The target is an acyltransferase from Gammaproteobacteria, possibly just one domain of it. Its site is a mostly helical stretch at the start of the chain, where hydrophobic side chains lie among positively charged ones.

Target sequence: MKKAMRYLISIVIFKVFGGVKNARYLGVTVGNVSRIYTRYFGSEPFLVEIGNNVTISSNVTFLTHDGSYSLVSEENRRYYKFGRITIGNNVFVGANSTILPGVTIGDNVVIGTCSVVTKSVPSNTVYAGNPARFIKSFDSFSDSVTSSSNRNSHRSRNESYKDWVLKQL

Starting minibinder, 75 residues in three helices: MSDEERSEEFDRLASELKEAFRAFSENGGSPEDVKRIMEIVDQLAKLADYNEEAAEKLLKELTEQADALLAEDDQ

Here is the predicted structure of the unmutated complex.
């Protein structure tokens, strides 16, 4: 009942106050100008640290322990291998990705959608896949984006989100 | 709806939400109490602008409610 109460309050915070306030309520360290669209920070959210200007997309799952080690425990006991997850600055984590315990994601990183990040990701890279692997440098990604002259227009207060979006196509 | 009307509706829904959480705790977490809580939350989420002071007050009150329940379990 008490775990159910805390979980329900977390959903409320997420829906009413947004993902960053919910993550901090759960015990996640979150830096400035970050956007959090997931609720799934694992059983030990205090093991997760997220830097500045980080986007964590929908349904990203943080795994903070691995219980499979119980299968090989010599003490015939449950054994959980805990691991911190640290994400640096200027990072985008694509929707539906999973980050395993002990992973460090550096600065200026893009993780593609539906990725399983099993090992630490160096700064200035784009990773994707299951298991996630190097796709290209962040500089190469940045060059392809900045060679485009397109930028989104400013959305006016009287403009519906739908109308604004349609103008960007 | 005016900004003032939205703020007043937020305050009313916030009060109802606190009462619904109290009922949830007293009734042992019934499905009916969960349904009512989620209906109130859906209404709160639809408000375009929140009174920032009222929103922070609600957040503080909800977290205090949760902390009190966790402290009882540690007994």
């Amino acid at each position: 009942m008490k775990k159910a109460m805390r979980y329900l309050i977390s959903i409320v915070i997420f829906k009413v106050f947004g993902g960053v306030k919910n993550a901090r309520y759960l015990g996640v360290t979150v830096g400035n100008v970050s956007r959090i669209y997931t609720r799934y920070f694992g059983s030990e959210p205090f093991l997760v640290e997220i830097g500045n200007n980080v986007t964590i997309s929908s349904n990203v799952t943080f795994l903070t322990h691995d219980g499979s080690y119980s299968l090989v425990s010599e003490e015939n006991r449950r054994y959980y291998k805990f691991g911190r997850i640290t994400i640096g600055n200027n990072v985008f984590v694509g929707a539906n990705s999973t980050i395993l315990p002990g992973v460090t994601i550096g600065d200026n990183v893009v993780i593609g959608t539906c990725s399983v990040v099993t090992k630490s990701v160096p700064s200035n890279t784009v990773y994707a896949g299951n298991p996630a692997r190097f796709i290209k440098s962040f500089d190469s990604f940045s060059d392809s984006v900045t060679s485009s002259s397109n930028r989104n227009s400013h959305r006016s207060r009287n403009e519906s989100y739908k109308d604004w979006v349609l103008k960007q196509l | 709806m005016s900004d003032e009307e939205r703020s007043e509706e937020f305050d009313r829904l916030a009060s109802e939400l606190k009462e619904a959480f109290r009922a949830f705790s007293e009734n042992g977490g019934s499905p009916e109490d969960v349904k009512r809580i989620m209906e109130i939350v859906d209404q709160l989420a639809k408000l375009a602008d929140y009174n920032e002071e009222a929103a922070e007050k609600l957040l503080k009150e909800l977290t205090e409610q949760a902390d009190a329940l966790l402290a009882e379990d540690d007994q």

Every structure and outcome here is computed, with nothing measured in a laboratory. Each mutant is made from the best design so far, called the reference, and compared with it. Residues belong to the binder unless marked as the target's.

## Mutant 1

Problem: What does F21A do to binding?

Solution: It weakens predicted binding. In helix 1, F21 rests against target M5, L8, I9 and V12. With alanine the binder cannot be placed reliably, probably because a methyl group leaves this hydrophobic patch uncovered. The starting design remains the reference.

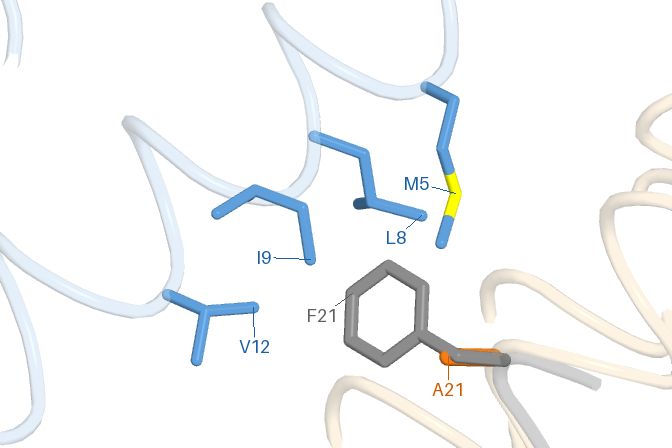
F21A, with the old side chain gray, the new one orange, and target M5, L8, I9 and V12 blue. Throughout, dashed lines are the polar contacts of just the one model drawn; some don't hold up in repeat predictions, and the text doesn't count them.

## Mutant 2

Problem: Determine whether A55L retains, exceeds, or falls short of the reference's binding.

Solution: It is predicted to retain it. Either side chain at this helix 3 position meets target F17. Elsewhere, E56 gains a salt bridge to target K21 and L70 reaches target M5, while D73 leaves target K2. The extra bulk brings no evident benefit, so A55 stays.

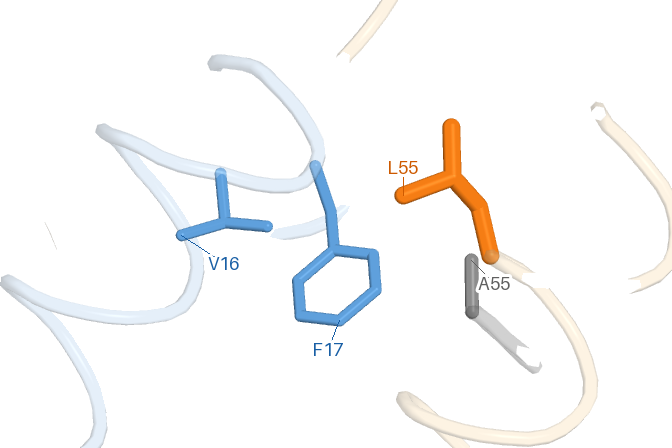
A55L beside target V16 and F17.

## Mutant 3

Problem: Comment on whether L17M/M38I/L62Y favours or disfavours binding.

Solution: It disfavours predicted binding and is dropped. L17 and L62 only graze the target, while M38 lies against target I11 and K15. The mutant has no dependable binding arrangement. Disturbed packing between the binder's helices is possible, but no substitution can be singled out.

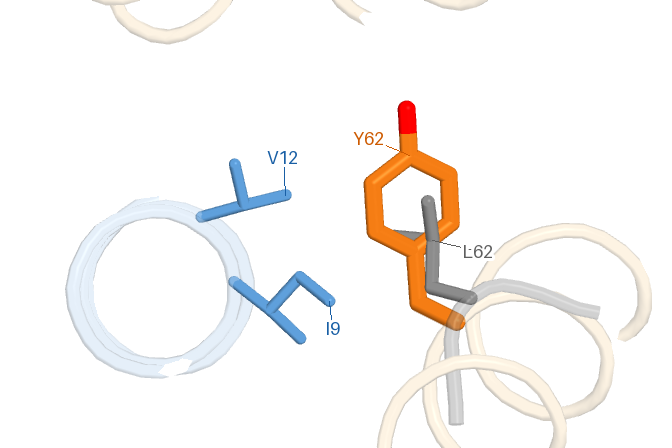
L62Y near target I9 and V12.

## Mutant 4

Problem: What does E16Q do to binding?

Solution: Nothing notable; predicted binding holds steady. Neither side chain at this helix 1 position makes lasting contact with the target, so the charge seems dispensable. The reference stands.

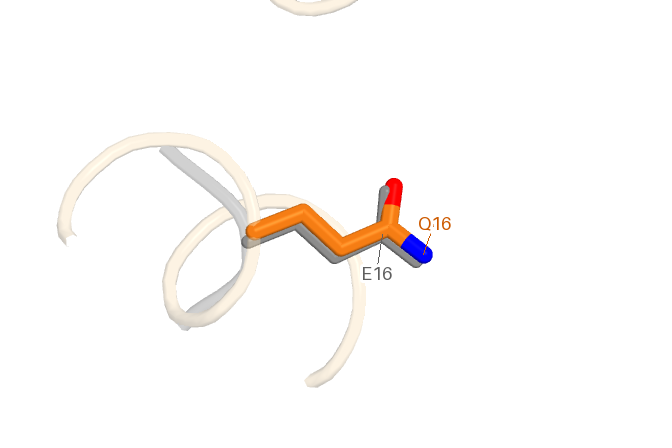
E16Q, with no target residue close enough to draw.

## Mutant 5

Problem: Does Q65E retain, exceed, or fall short of the reference's binding?

Solution: It is expected to retain it. Q65 in helix 3 merely brushes target M5, and glutamate makes no persistent contact, so there is apparently little to lose. Q65 stays.

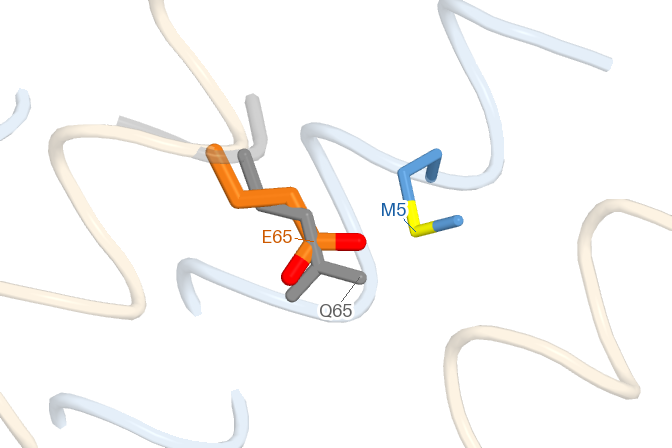
Q65E near target M5.

## Mutant 6

Problem: Does M38L favour or disfavour binding?

Solution: It does neither in the prediction. In helix 2, methionine's packing against target I11 and K15 gives way to leucine's glancing contacts with target L8 and I11. L69 also leaves target M5, but a salt bridge from E56 to target K21 may compensate. M38 stays.

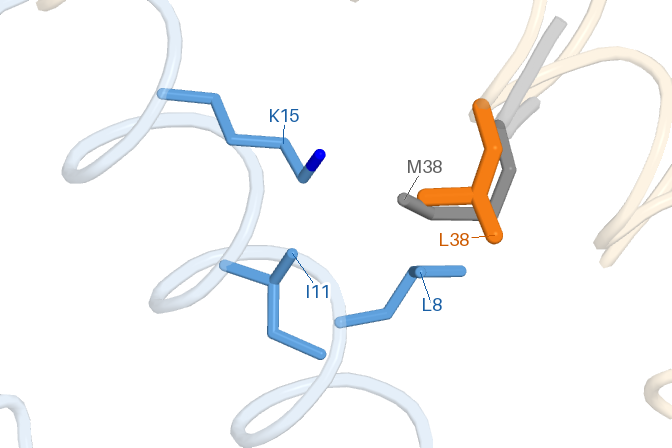
M38L beside target L8, I11 and K15.

## Mutant 7

Problem: What does F21W/F24I/L69M do to binding?

Solution: It weakens predicted binding and is set aside. All three original residues touch target M5, and both phenylalanines also meet target L8. The mutant's placement is uncertain. Since the replacements are all hydrophobic, the trouble plausibly lies in their shapes.

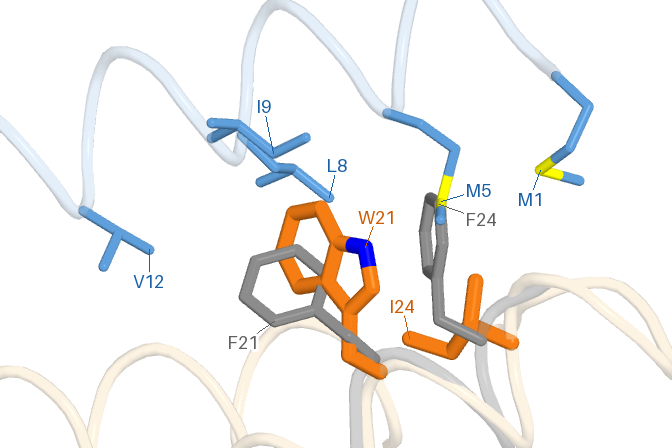
F21W/F24I with target M1, M5, L8, I9 and V12.

## Mutant 8

Problem: Determine whether L17P/A55K/L59Q retains, exceeds, or falls short of the reference's binding.

Solution: It is predicted to fall short, and no reliable complex emerges. A55 and L59 originally cover target F17, with L59 also meeting target I13 and K21. Polar replacements may suit this greasy surface poorly, and proline may break helix 1, but these effects cannot be separated. The reference is unchanged.

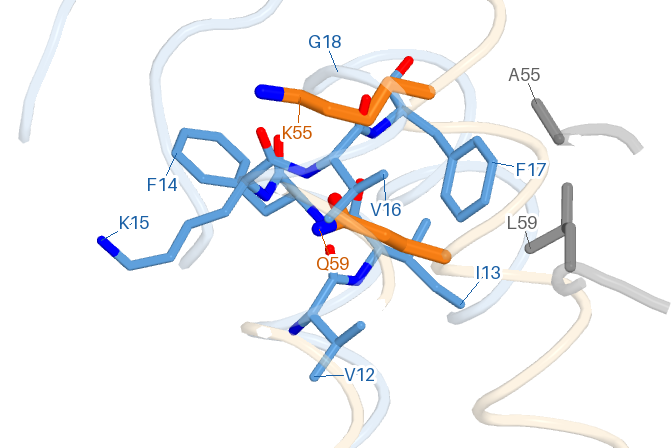
A55K/L59Q laid onto the reference's pose, with target residues V12 through G18.

## Mutant 9

Problem: Comment on whether D73E favours or disfavours binding.

Solution: It does neither, as modelled. Both acids touch target K2 from the end of helix 3, so the added length seems unimportant. E56 again pairs with target K21 without a net gain. D73 stays.

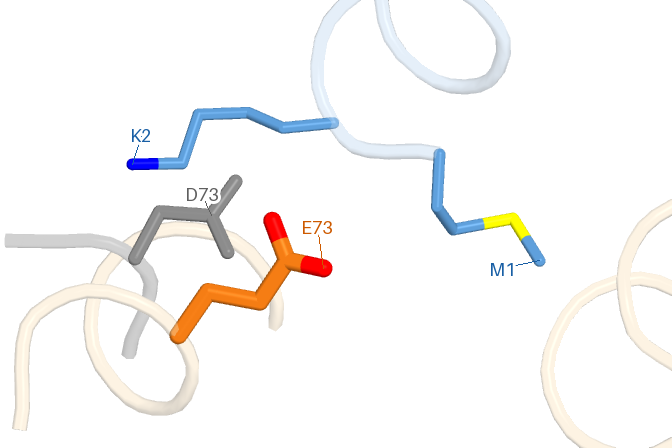
D73E beside target M1 and K2.

## Mutant 10

Problem: What does L59F do to binding?

Solution: It greatly strengthens predicted binding. Phenylalanine in helix 3 keeps leucine's partners, target I13, F17 and K21, but its broad ring probably fits them more fully, especially the aromatic neighbour.

Nearby contacts shift too: E56 pairs with target K21, Q65 meets target I9 and L69 meets target R6, while M38, A55 and D73 each lose a partner. That salt bridge also appears in neutral mutants, so it is unlikely to explain the gain alone. This mutant becomes the reference.

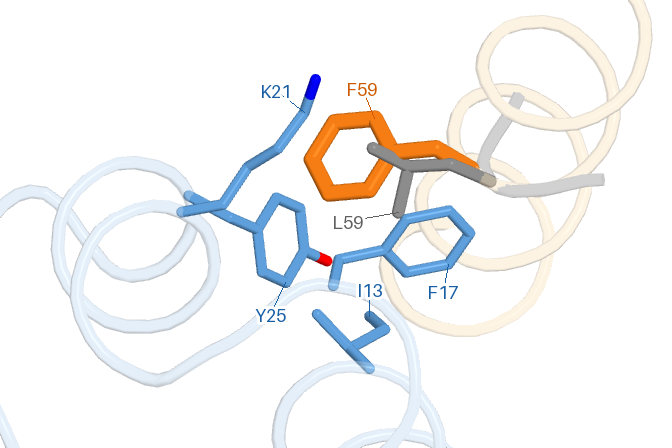
L59F among target I13, F17, K21 and Y25.

## Mutant 11

Problem: Does F24Y/V41A retain, exceed, or fall short of the reference's binding?

Solution: It is predicted to exceed it. Y24 keeps target M5 and L8 but loses target M1, while A41 keeps target V12 and gives up target K15 and V16. Meanwhile V34 reaches target L8 and M38 regains target I11. A smaller residue at 41 may let helix 2 settle better, though neither substitution is tested alone. Both carry forward.

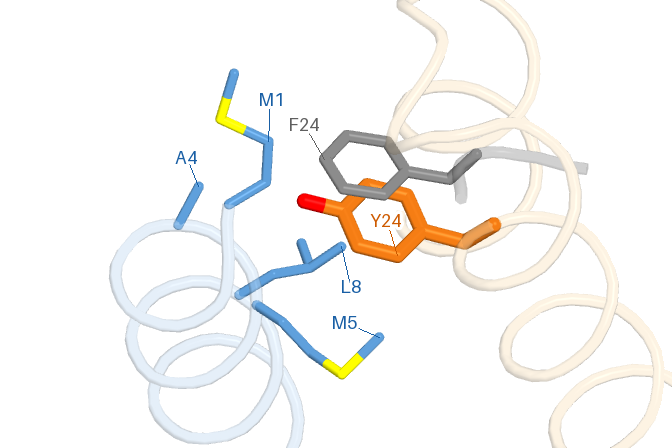
F24Y beside target M1, A4, M5 and L8.

## Mutant 12

Problem: Does F21I/D67W favour or disfavour binding?

Solution: It strongly disfavours predicted binding and is dropped. F21 covers target L8, I9 and V12, whereas isoleucine reaches only target M5. In helix 3, D67 hydrogen-bonds to target Y25, whereas tryptophan finds no lasting partner. Either loss could contribute.

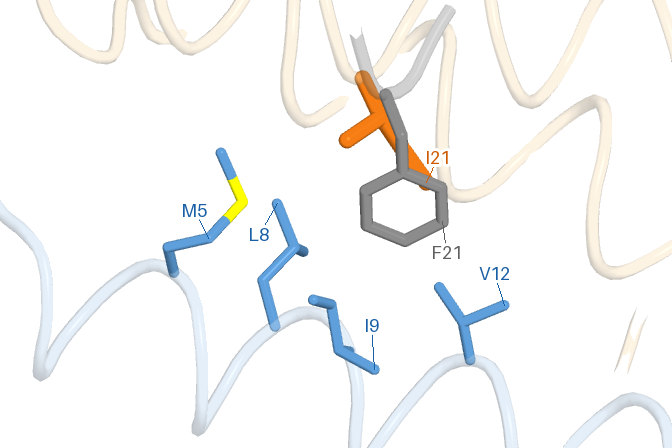
F21I with target M5, L8, I9 and V12.

## Mutant 13

Problem: What does F21I/M38L do to binding?

Solution: Nothing notable; predicted binding holds steady, and the reference stands. Of phenylalanine's partners, I21 keeps only target I9, while L38 trades target I11 and K15 for target L8. Isoleucine is tolerated here, which points to D67W as the likelier cause of the previous drop, although the accompanying substitution could alter how I21 fits.

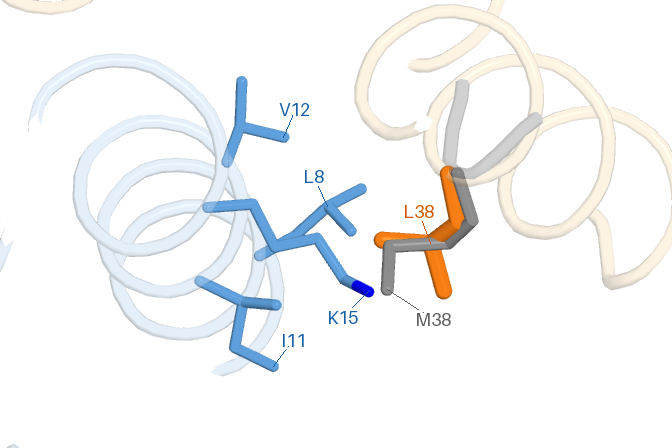
M38L with target L8, I11, V12 and K15.

## Mutant 14

Problem: Determine whether E9L/S30R/D73L retains, exceeds, or falls short of the reference's binding.

Solution: It is expected to exceed it. D73 has no stable contact in the reference, but leucine lies against target M1 and K2, presumably using their nonpolar portions. D42 and A45 also gain packing against target K15. Binder positions 9, in helix 1, and 30, in a loop, have no lasting target contact before or after. L73 offers the most visible explanation, but its effect is not isolated. All three carry forward.

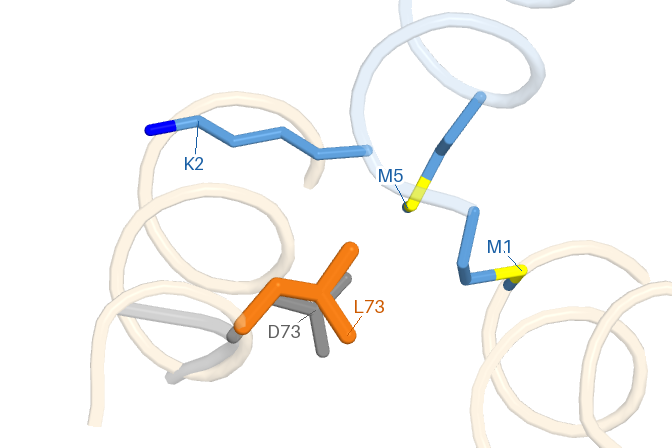
D73L beside target M1, K2 and M5.

## Mutant 15

Problem: Comment on whether Y24F/F59H/D67A favours or disfavours binding.

Solution: It strongly disfavours predicted binding and is discarded. F24 keeps tyrosine's current partners, target M1, M5 and L8, and adds target A4, while F21 gains target M5. However, the smaller, more polar H59 loses target I13, and A67 cannot hydrogen-bond to target Y25. These losses plausibly dominate, though each substitution's share is unknown.

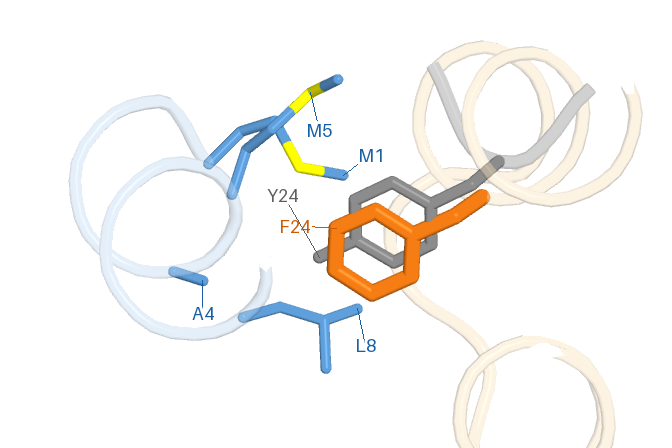
Y24F with target M1, A4, M5 and L8.

## What the target wants

The best design is mutant 14, which carries E9L/F24Y/S30R/V41A/L59F/D73L. It is predicted to bind far better than the start, with a confidently modelled interface.

Final sequence: MSDEERSELFDRLASELKEAFRAYSENGGRPEDVKRIMEIADQLAKLADYNEEAAEKLFKELTEQADALLAELDQ

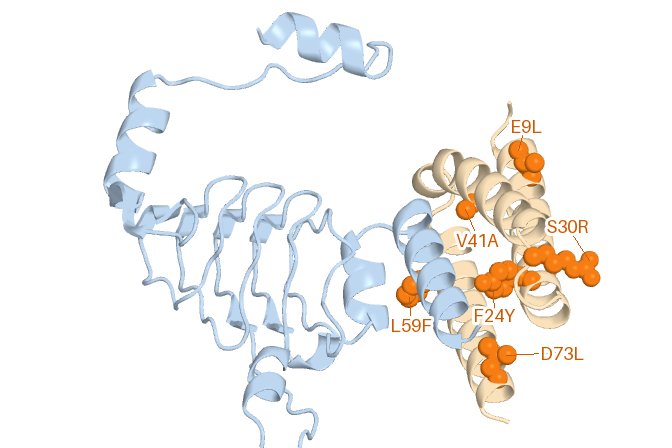
The final complex, with the target pale blue, the binder pale orange, and side chains that differ from the start as orange spheres.

The predictions favour a broad hydrophobic face along the target's helical site. The clearest preference is phenylalanine at binder position 59, against target I13, F17 and K21. Position 21 suits a sizeable hydrophobic residue facing target L8, I9 and V12: phenylalanine serves, and isoleucine is tolerated in one combination. Tyrosine at 24 together with a small residue at 41 is favoured, as is the combination that places leucine at 73 beside target M1 and K2. I37, M38, L44, L58, L69 and L70 extend the nonpolar surface.

Acidic residues border this face. D67 hydrogen-bonds to target Y25, while D42, E56 and D74 form salt bridges with target K15, K21 and K2, respectively.

The predictions argue against alanine at 21. Less directly, from combined substitutions, they discourage polar residues at 59, proline within helix 1, and replacing D67 with a side chain that loses its bond to target Y25.